Mutations in a nanobody modelled against a DUF302 domain-containing protein

The starting design is a 117-residue nanobody for which modelling finds no dependable placement on the target, a DUF302 domain-containing protein from Actinomycetes. All structures and binding effects here are computed rather than measured, and they may be mistaken.

Target sequence: MNLRTRHLQVFGVIDHAAAARTAGLTMLFETVIVFGNPAVGTALMLADPRIGYDLPMRMLVRALPTGGSEIVYRDPMTLASEYDLADVVPVLEKLSSLLLDIADGIR

Starting nanobody: QVQLVESGGGLVQAGGSLRLSCAASGITSDLLYMAWYRQDPGKQRALVARIYSTGRAYYDDSVKGRFTISRDNAKNTVHLQMNSLKPEDTAVYYCNAYSDEDFEEYWGQGTQVTVSS

A model of the two together, with the target as the first chain:
């Protein structure tokens, strides 16, 4: 995963399949990667502090029953409809492009 | 490499004016925002004013009506016009900038503003 080459840090990993095993249950691989960059988050929160509820960013990687994997993430541009982000649209555009590149590189 | 170079600080009588200037070099694209912060001894830096590439500006309440921030996007320069200066405006003032190209925040070395009574 090329998060570091794009100045992004992994803050956490949530391994749902491992959590299911501790409860005596079985499920396919499903893992959430929590990541961001404090400078990016700060720029967004300076524009609208309430966006801290939706940060840091996350990606879901999961196994498919048919084989292979799927990557799911929220397009950061959708946040502009929920928060007052007019002055920071370039940040959202750059993030959207970076997440697409990262998702393509995982496959 | 990005460098922020401040100028315009100094000693001024209360009621006087100063114009701080800051030029960003080593940047080929527009900065998302440029700002001025102040730092008092023993305290954290505090925002004085911020201006986005859109031209929209935000001010700390203590300087509204007295200070004006402006920028030239083509030159990547920012200015702080400081009018009606008071002794409590005495501080080190830092230029600050944010690049959305590399998600980097940059700081100048600071310039001393001293307002005598």
């Amino acid at each position: 995963m090329n998060l570091r080459t794009r100045h992004l840090q992994v803050f956490g990993v949530i391994d749902h399949a491992a959590a299911a095993r501790t409860a005596g249950l079985t499920m396919l691989f499903e893992t959430v990667i929590v990541f961001g960059n404090p400078a990016v988050g700060t720029a967004l929160m300076l524009a609208d502090p309430r966006i801290g509820y939706d940060l840091p960013m996350r990606m879901l990687v999961r196994a498919l029953p048919t084989g292979g994997s799927e990557i799911v993430y929220r397009d950061p541009m959708t946040l502009a409809s929920e928060y007052d982000l007019a002055d920071v649209v370039p940040v959202l555009e750059k993030l959207s492009s970076l997440l697409l590149d990262i998702a393509d590189g995982i496959r | 490499q990005v460098q922020l170079v401040e100028s315009g600080g100094g000693l001024v009588q209360a009621g006087g004016s100063l114009r701080l200037s800051c030029a960003a070099s080593g940047i080929t694209s527009d900065l998302l925002y440029m700002a001025w912060y102040r730092q008092d001894p023993g305290k954290q830096r505090a925002l004085v004013a911020r201006i986005y590439s859109t031209g929209r500006a935000y001010y700390d309440d203590s300087v509204k009506g007295r200070f004006t921030i402006s920028r030239d996007n083509a030159k990547n320069t920012v200015h702080l016009q400081m009018n009606s200066l008071k002794p409590e405006d005495t501080a080190v003032y830092y230029c600050n900038a944010y690049s959305d190209e590399d998600f980097e925040e940059y700081w100048g070395q600071g310039t001393q503003v001293t307002v005598s009574s």

Residues are numbered sequentially along each chain, not by an antibody scheme. Every mutation is in the nanobody's binding loops (CDR1, CDR2 and CDR3). Each trial modifies the best design so far, called the incumbent, and its mutations are kept only if it improves on that design.

Trial 1 examines Tyr33Ile in CDR1, and the predicted result is parity with the incumbent. Exchanging the aromatic ring for a branched aliphatic side chain leaves the placement uncertain, so there are no reliable contacts to compare.

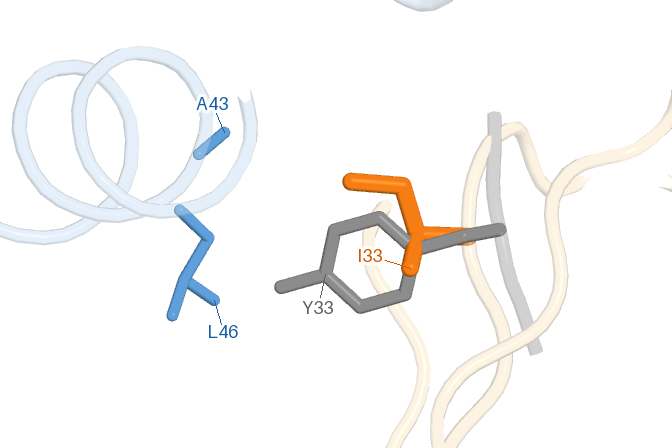
Tyr33Ile near target Ala43 and Leu46, with the old side chain gray, the new one orange and target residues blue, as in all close-ups. Dashes in these pictures mark polar contacts in a single prediction; the discussion ignores those that don't recur across predictions.

Trial 2 combines Leu32Gly in CDR1 with Tyr98Leu and Phe103Met in CDR3, and the predicted grip on the target loosens. The mutations remove a hydrophobic side chain and two rings, but without a settled pose the loss cannot be traced to contacts.

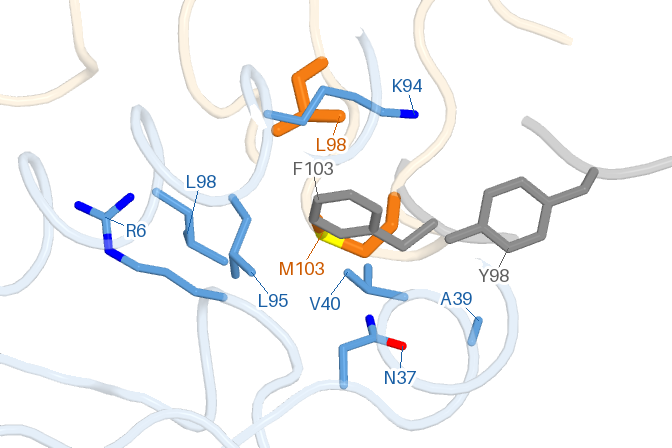
Phe103Met and Tyr98Leu with target Ala39, Val40, Lys94 and Leu95.

For trial 3, Tyr52Thr in CDR2 with Tyr98Phe, the computed call is worse. Position 52 shrinks and position 98 loses its hydroxyl. The binding mode remains unresolved, and the two effects cannot be separated.

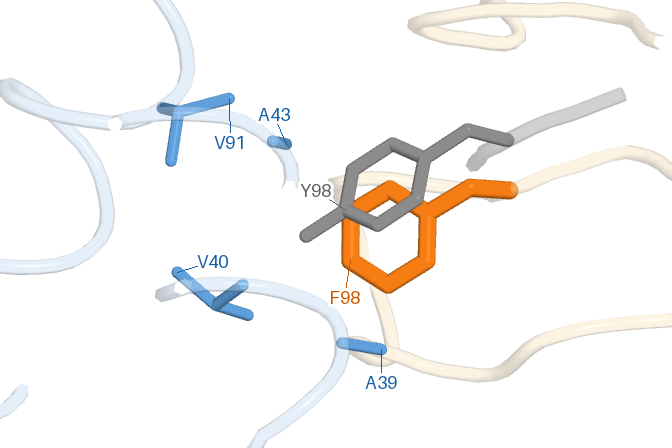
Tyr98Phe with target Ala39, Val40, Ala43 and Val91.

Trial 4 tests Leu32Val, Tyr98Leu and Phe103Glu, and predicted binding falls below the incumbent's. The variant trims two side chains and adds a negative charge to CDR3, again without a trustworthy interface to explain the result.

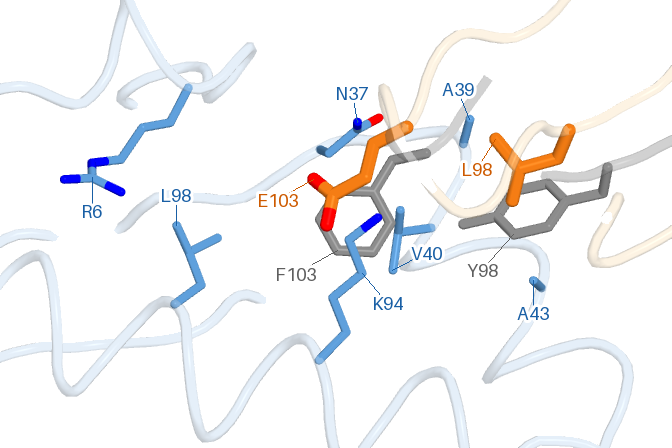
Phe103Glu and Tyr98Leu with target Asn37, Ala39, Val40 and Lys94.

In trial 5, Tyr33Phe, Tyr98Trp and Asp102His weaken the modelled hold on the target. Keeping rings at 33 and 98 while removing an acid from CDR3 does not settle the nanobody in any one position.

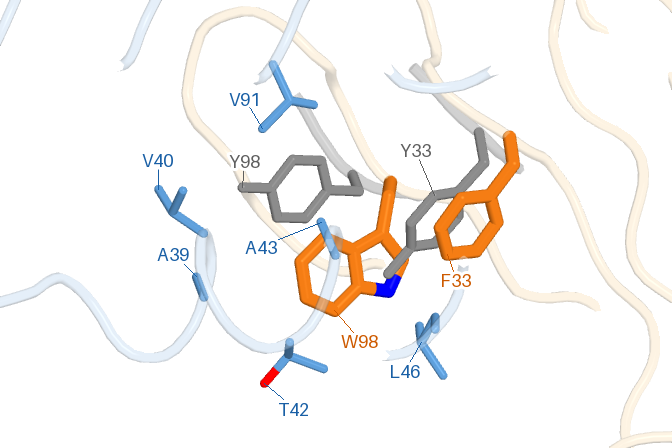
Tyr98Trp and Tyr33Phe with target Ala39, Ala43, Leu46 and Val91.

Trial 6 makes Tyr52Arg, Glu101Asp and Asp102Ala, and the predicted verdict is worse. The loops become less negative overall, but the placement is still too uncertain to interpret. The starting design remains the incumbent.

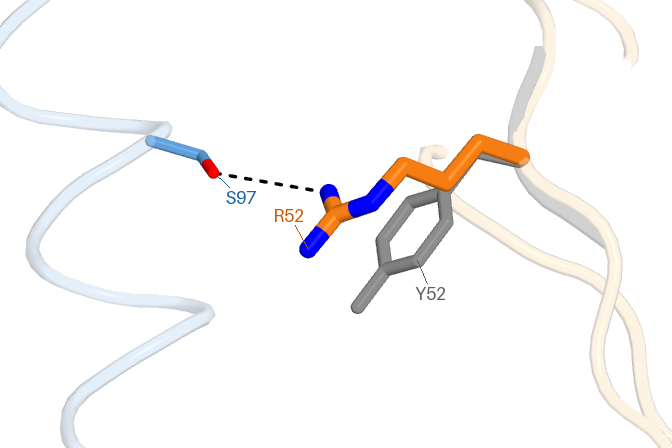
Tyr52Arg near target Ser97, with the old binder laid onto the new pose.

Trial 7 examines Tyr52Trp alone, and the result is a large predicted gain. A well-defined pose appears, with Trp52 lying against Leu46 and Ala47 on a target helix and Asp87 and Val88 in a target loop. The broad indole ring probably bridges these two segments and covers their nonpolar surface better than tyrosine can. In this pose, nanobody Thr54 and Arg56 can be found beside the target loop in later designs too, while CDR3 reaches target Ala39, Val40 and Lys94. This variant becomes the incumbent.

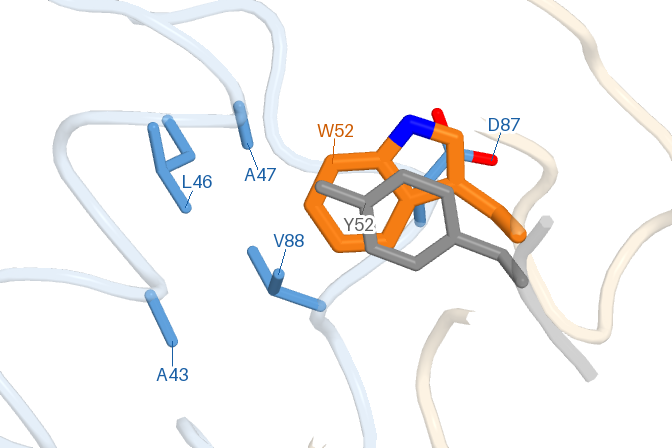
Tyr52Trp with target Leu46, Ala47, Asp87 and Val88.

With Arg50Leu in CDR2, Tyr98His and Phe103His in trial 8, the computed grip slackens. Leu50 only grazes target Leu46, where arginine rested against it. His98 still meets target Ala39 but lacks tyrosine's hydrogen bond to that residue's backbone and its contact with Ala43. His103 keeps target Val40 and trades Lys94 for Val91. Thinner coverage of the helical surface may account for the loss.

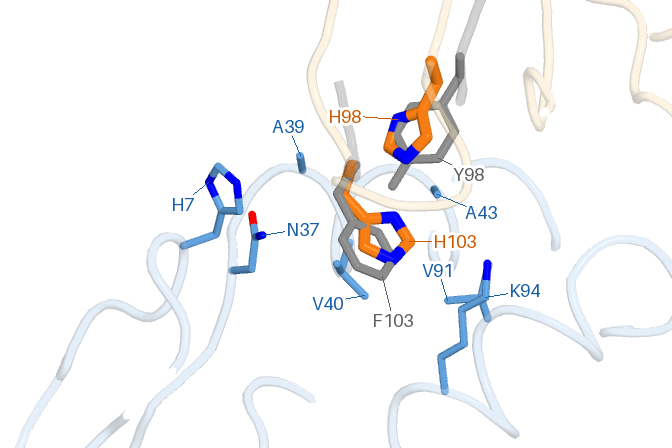
Phe103His and Tyr98His with target Ala39, Val40, Ala43, Val91 and Lys94.

For trial 9, Thr54Lys in CDR2, the predicted call is far worse. Thr54 sits against target Asp87 and hydrogen bonds to it, whereas the lysine variant has no reliable pose. A positive charge might seem to suit an aspartate, but the long, flexible side chain apparently cannot replace threonine's close fit.

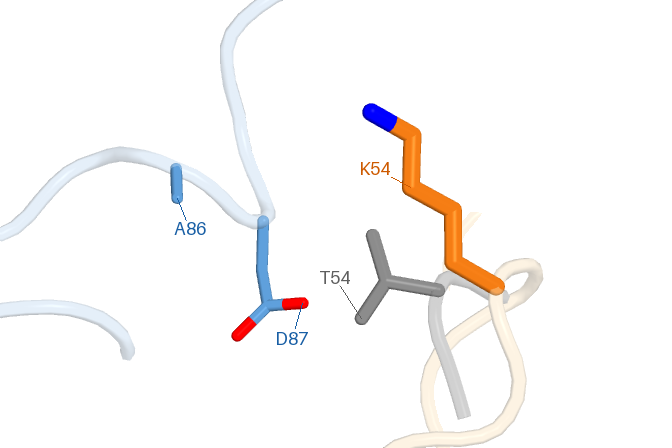
Thr54Lys with target Ala86 and Asp87.

Trial 10 tests Arg50Lys with Phe103Glu and Glu105Phe in CDR3, and predicted binding improves on the incumbent's. Lys50 replaces arginine's packing contact with a hydrogen bond to the backbone of target Leu46. Glu103 retains phenylalanine's contact with target Val40, forms a salt bridge with Lys94 and hydrogen bonds to Asn37. Glu105 made no consistent contact, but Phe105 lies across target Ala39, Thr42, Ala43 and Leu46. Nanobody Tyr98 loses its hydrogen bond to the target's Ala39 backbone.

The exchange puts an acid beside a lysine and a ring on a mostly nonpolar helix face, which plausibly explains the gain, although no mutation is isolated. Phe103Glu was also part of the loss in trial 4, before Trp52 was present, so its value may depend on context. All three mutations are carried forward.

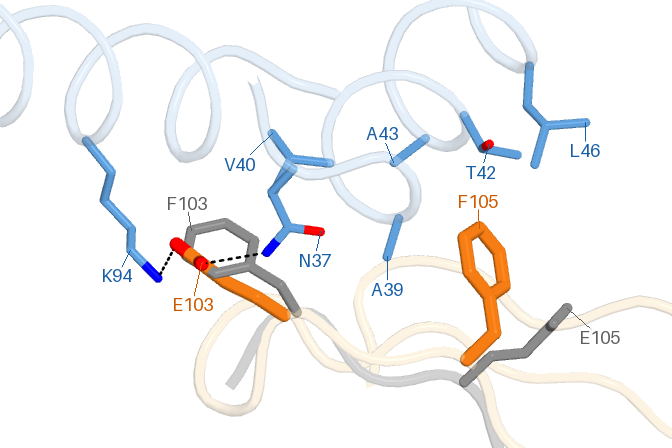
Phe103Glu and Glu105Phe with target Asn37, Val40, Ala43, Leu46 and Lys94.

In trial 11, Tyr33Asp, Thr54Pro and Asp100Leu sharply loosen the predicted grip. In the incumbent, Tyr33 rests on target Leu46, Thr54 hydrogen bonds to target Asp87, and Asp100 in CDR3 holds target Lys94 through a salt bridge and a backbone hydrogen bond. The replacements put a charge near leucine, remove the hydroxyl and remove the acid. Any of these could contribute to the loss of a defined pose.

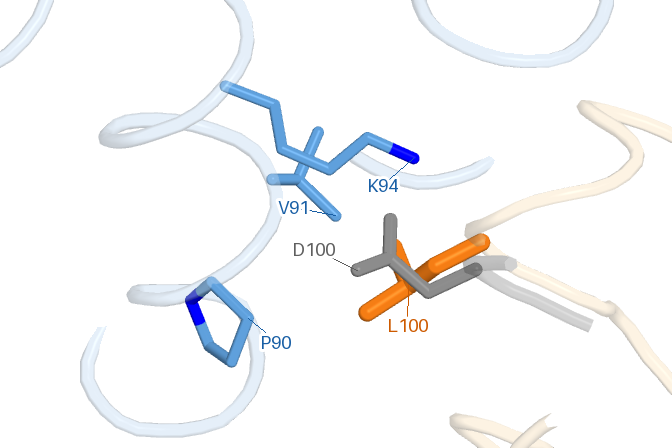
Asp100Leu with target Pro90, Val91 and Lys94, with the variant laid onto the earlier design's pose.

For trial 12, Tyr33Val, Asp100Phe and Glu103Gly, the computed verdict is much worse. Val33 no longer reaches target Leu46. Phe100 leans on target Val91 and Lys94, and Gly103 only brushes target Ala39, so neither position pairs with the lysine's charge. The pose moves, drawing nanobody Tyr98 off target Ala39 and Phe105 off Ala39 and Ala43. The new aromatic contact does not appear to compensate.

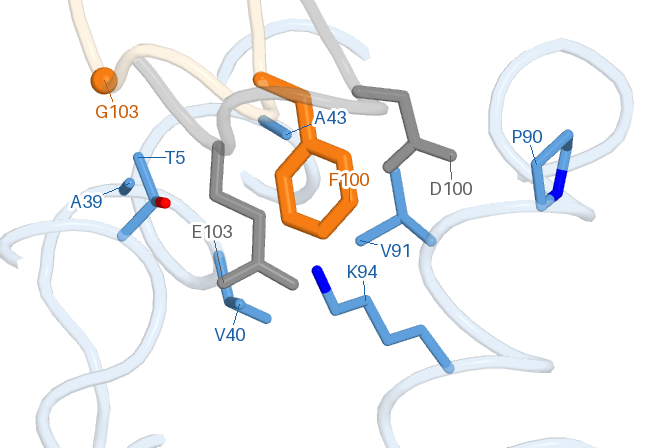
Asp100Phe and Glu103Gly with target Ala39, Val40, Val91 and Lys94.

Trial 13 examines Asp30Ser in CDR1 with Tyr98Phe, and the result is a predicted gain. Position 30 has no lasting target contact before or after, and Phe98 touches target Ala39 and Ala43 just as tyrosine did. Elsewhere, nanobody Leu32 settles onto target Val88 and Pro90, and Glu101 gains a backbone hydrogen bond to target Lys94. Asp100 loses its salt bridge to that lysine, and Glu103 its hydrogen bond to target Asn37.

Contacts at the mutated positions do not explain the gain, which may reflect a small adjustment of the loops. Tyr98Phe also appeared in the loss of trial 3 and cannot be credited alone. Both mutations join the incumbent.

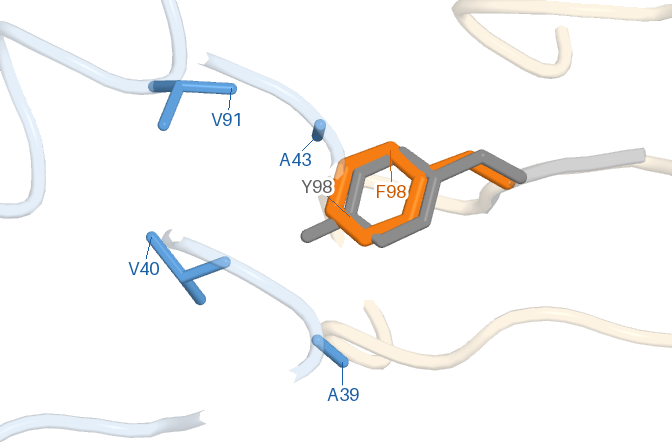
Tyr98Phe with target Ala39, Val40, Ala43 and Val91.

With Arg56Tyr in CDR2 in trial 14, the modelled hold weakens greatly. Arg56 lies against target Asp87 and forms salt bridges with it and with Asp84. Tyr56 makes only glancing contact with Asp87, and the nanobody shifts. This single mutation suggests that the acidic loop needs a positive partner at this position.

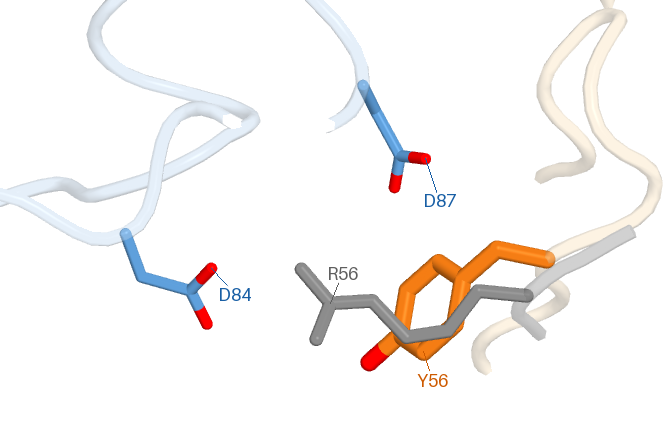
Arg56Tyr with target Asp84 and Asp87.

For trial 15, Trp52Ile, the predicted call is far worse. The pose in which the indole spans target Leu46, Ala47, Asp87 and Val88 gives way to an uncertain placement. Isoleucine is hydrophobic too, so the size and flat shape of tryptophan seem to matter, in agreement with trial 7.

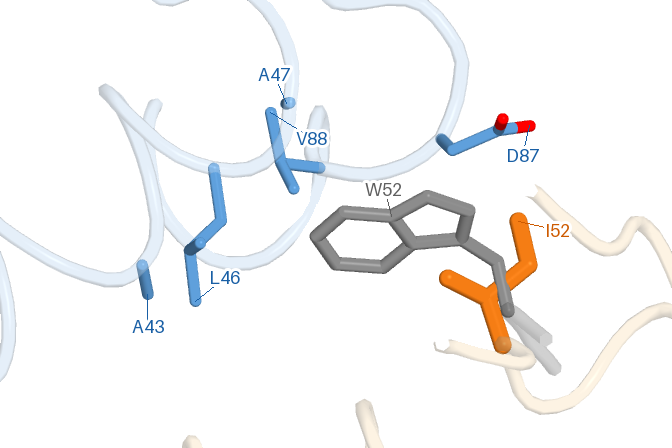
Trp52Ile with target Leu46, Ala47, Asp87 and Val88.

Trial 16 tests Trp52Asp, Arg56Tyr and Glu103Trp, and the result is a large predicted loss. Asp52 gives up the nonpolar contacts and brings a like charge close to target Asp87. Tyr56 has no stable target contact, and nanobody Thr54 also lets go of Asp87. Trp103 exchanges the salt bridge for packing against target Val40, Lys94, Leu95 and Leu98, while nanobody Asp100 reaches target Val91. These CDR3 contacts apparently cannot offset the disruption of CDR2.

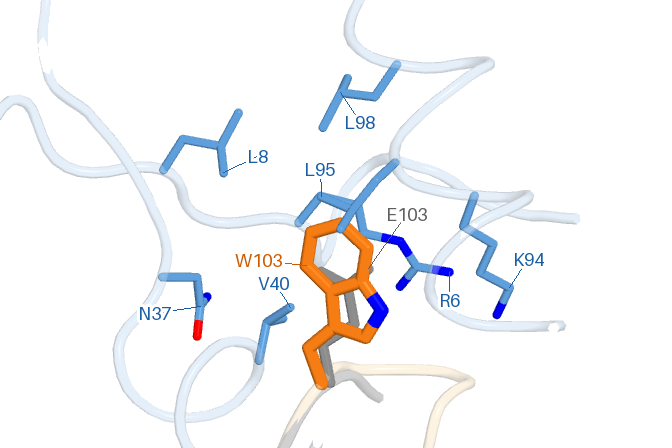
Glu103Trp with target Val40, Lys94, Leu95 and Leu98.

In trial 17, Phe98Gln and Glu101Tyr loosen the computed grip severely, and no dependable pose remains. Glutamine replaces the ring covering target Ala39 and Ala43 with a polar group. Glu101 bonds to target Lys94 through its backbone, which tyrosine could in principle also do, so any harm there may involve loop shape or charge.

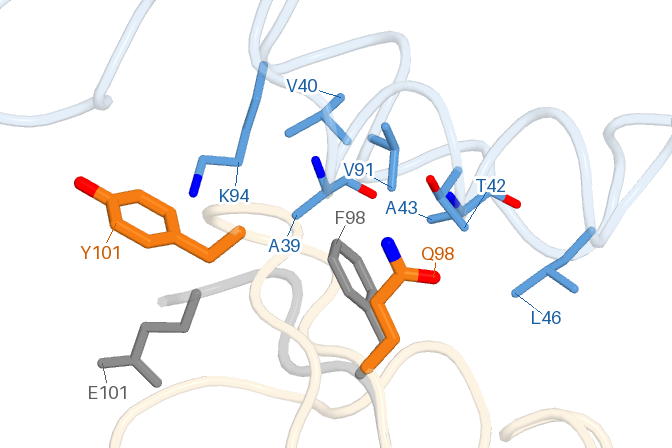
Phe98Gln and Glu101Tyr with target Ala39, Ala43 and Lys94, with the variant laid onto the earlier design's pose.

For trial 18, Glu103Ile and Phe105Asp, the predicted verdict is much worse, and the binding mode becomes unresolved. Isoleucine cannot form the salt bridge to target Lys94, and aspartate is poorly suited to the target helix face that Phe105 covers. The pair largely reverses the CDR3 chemistry introduced in trial 10.

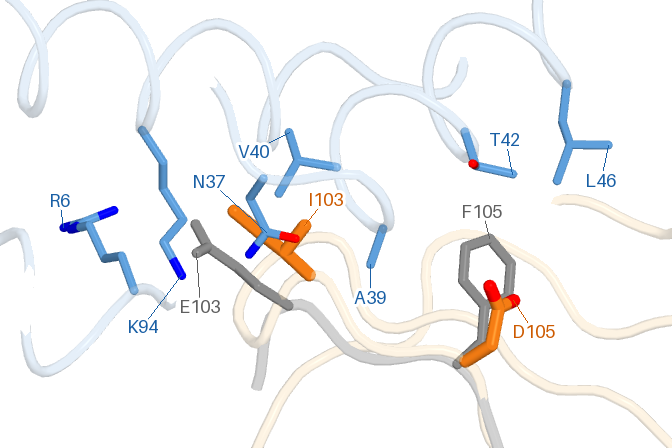
Phe105Asp and Glu103Ile with target Ala39, Val40, Leu46 and Lys94, with the variant laid onto the earlier design's pose.

Trial 19 examines Tyr33Glu, Lys50Pro and Arg56Ser, and predicted binding falls far below the incumbent's. Glu33 only skims target Leu46, and Pro50 loses lysine's hydrogen bond to that residue's backbone. Ser56 hydrogen bonds to target Asp87 but cannot supply arginine's salt bridges. The pose shifts, probably because the hold on both the helix and the acidic loop is reduced.

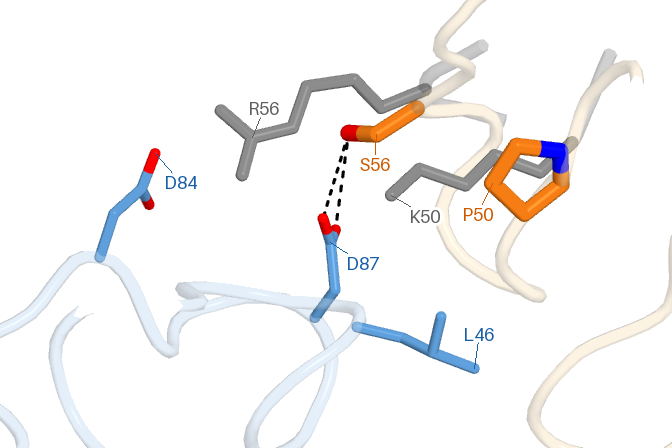
Arg56Ser and Lys50Pro with target Leu46, Asp84 and Asp87.

The best design overall is that of trial 13, carrying Asp30Ser, Arg50Lys, Tyr52Trp, Tyr98Phe, Phe103Glu and Glu105Phe. It is predicted to bind far better than the starting design, with a confidently modelled interface.

Final nanobody: QVQLVESGGGLVQAGGSLRLSCAASGITSSLLYMAWYRQDPGKQRALVAKIWSTGRAYYDDSVKGRFTISRDNAKNTVHLQMNSLKPEDTAVYYCNAFSDEDEEFYWGQGTQVTVSS

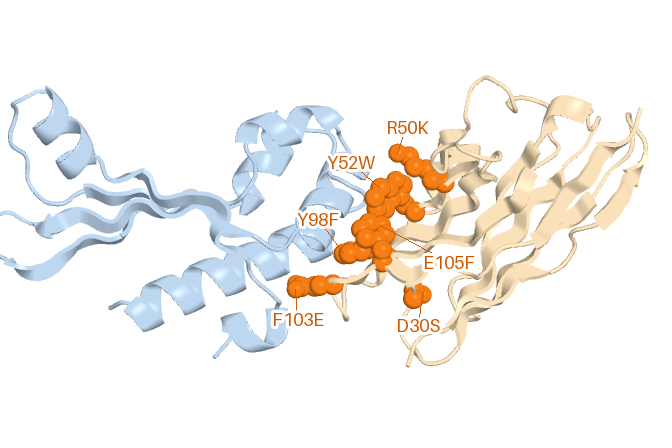
The final complex, with the target pale blue, the binder pale orange and side chains that differ from the start shown as orange spheres.

The predictions favor a binder that covers the target's nonpolar helix face and meets the charges on either side of it. Single mutations give the clearest evidence in CDR2, favoring tryptophan at 52 to bridge target Leu46, Ala47, Asp87 and Val88, a compact hydrogen-bonding threonine at 54 for target Asp87, and arginine at 56 for target Asp84 and Asp87.

Combined mutations support, less directly, aromatic rings at binder positions 33, 98 and 105 over the target helix from Ala39 to Leu46, lysine at 50 for the target's Leu46 backbone, and glutamate at 103 for target Lys94. The backbones of binder residues 100 and 101 also engage that lysine, and binder Leu32 covers target Val88 and Pro90. The predictions disfavor a smaller side chain at 52, lysine at 54 and loss of the positive charge at 56. They also caution against acids facing the nonpolar helix or target Asp87, and against trading the charge pairing at target Lys94 for hydrophobic bulk.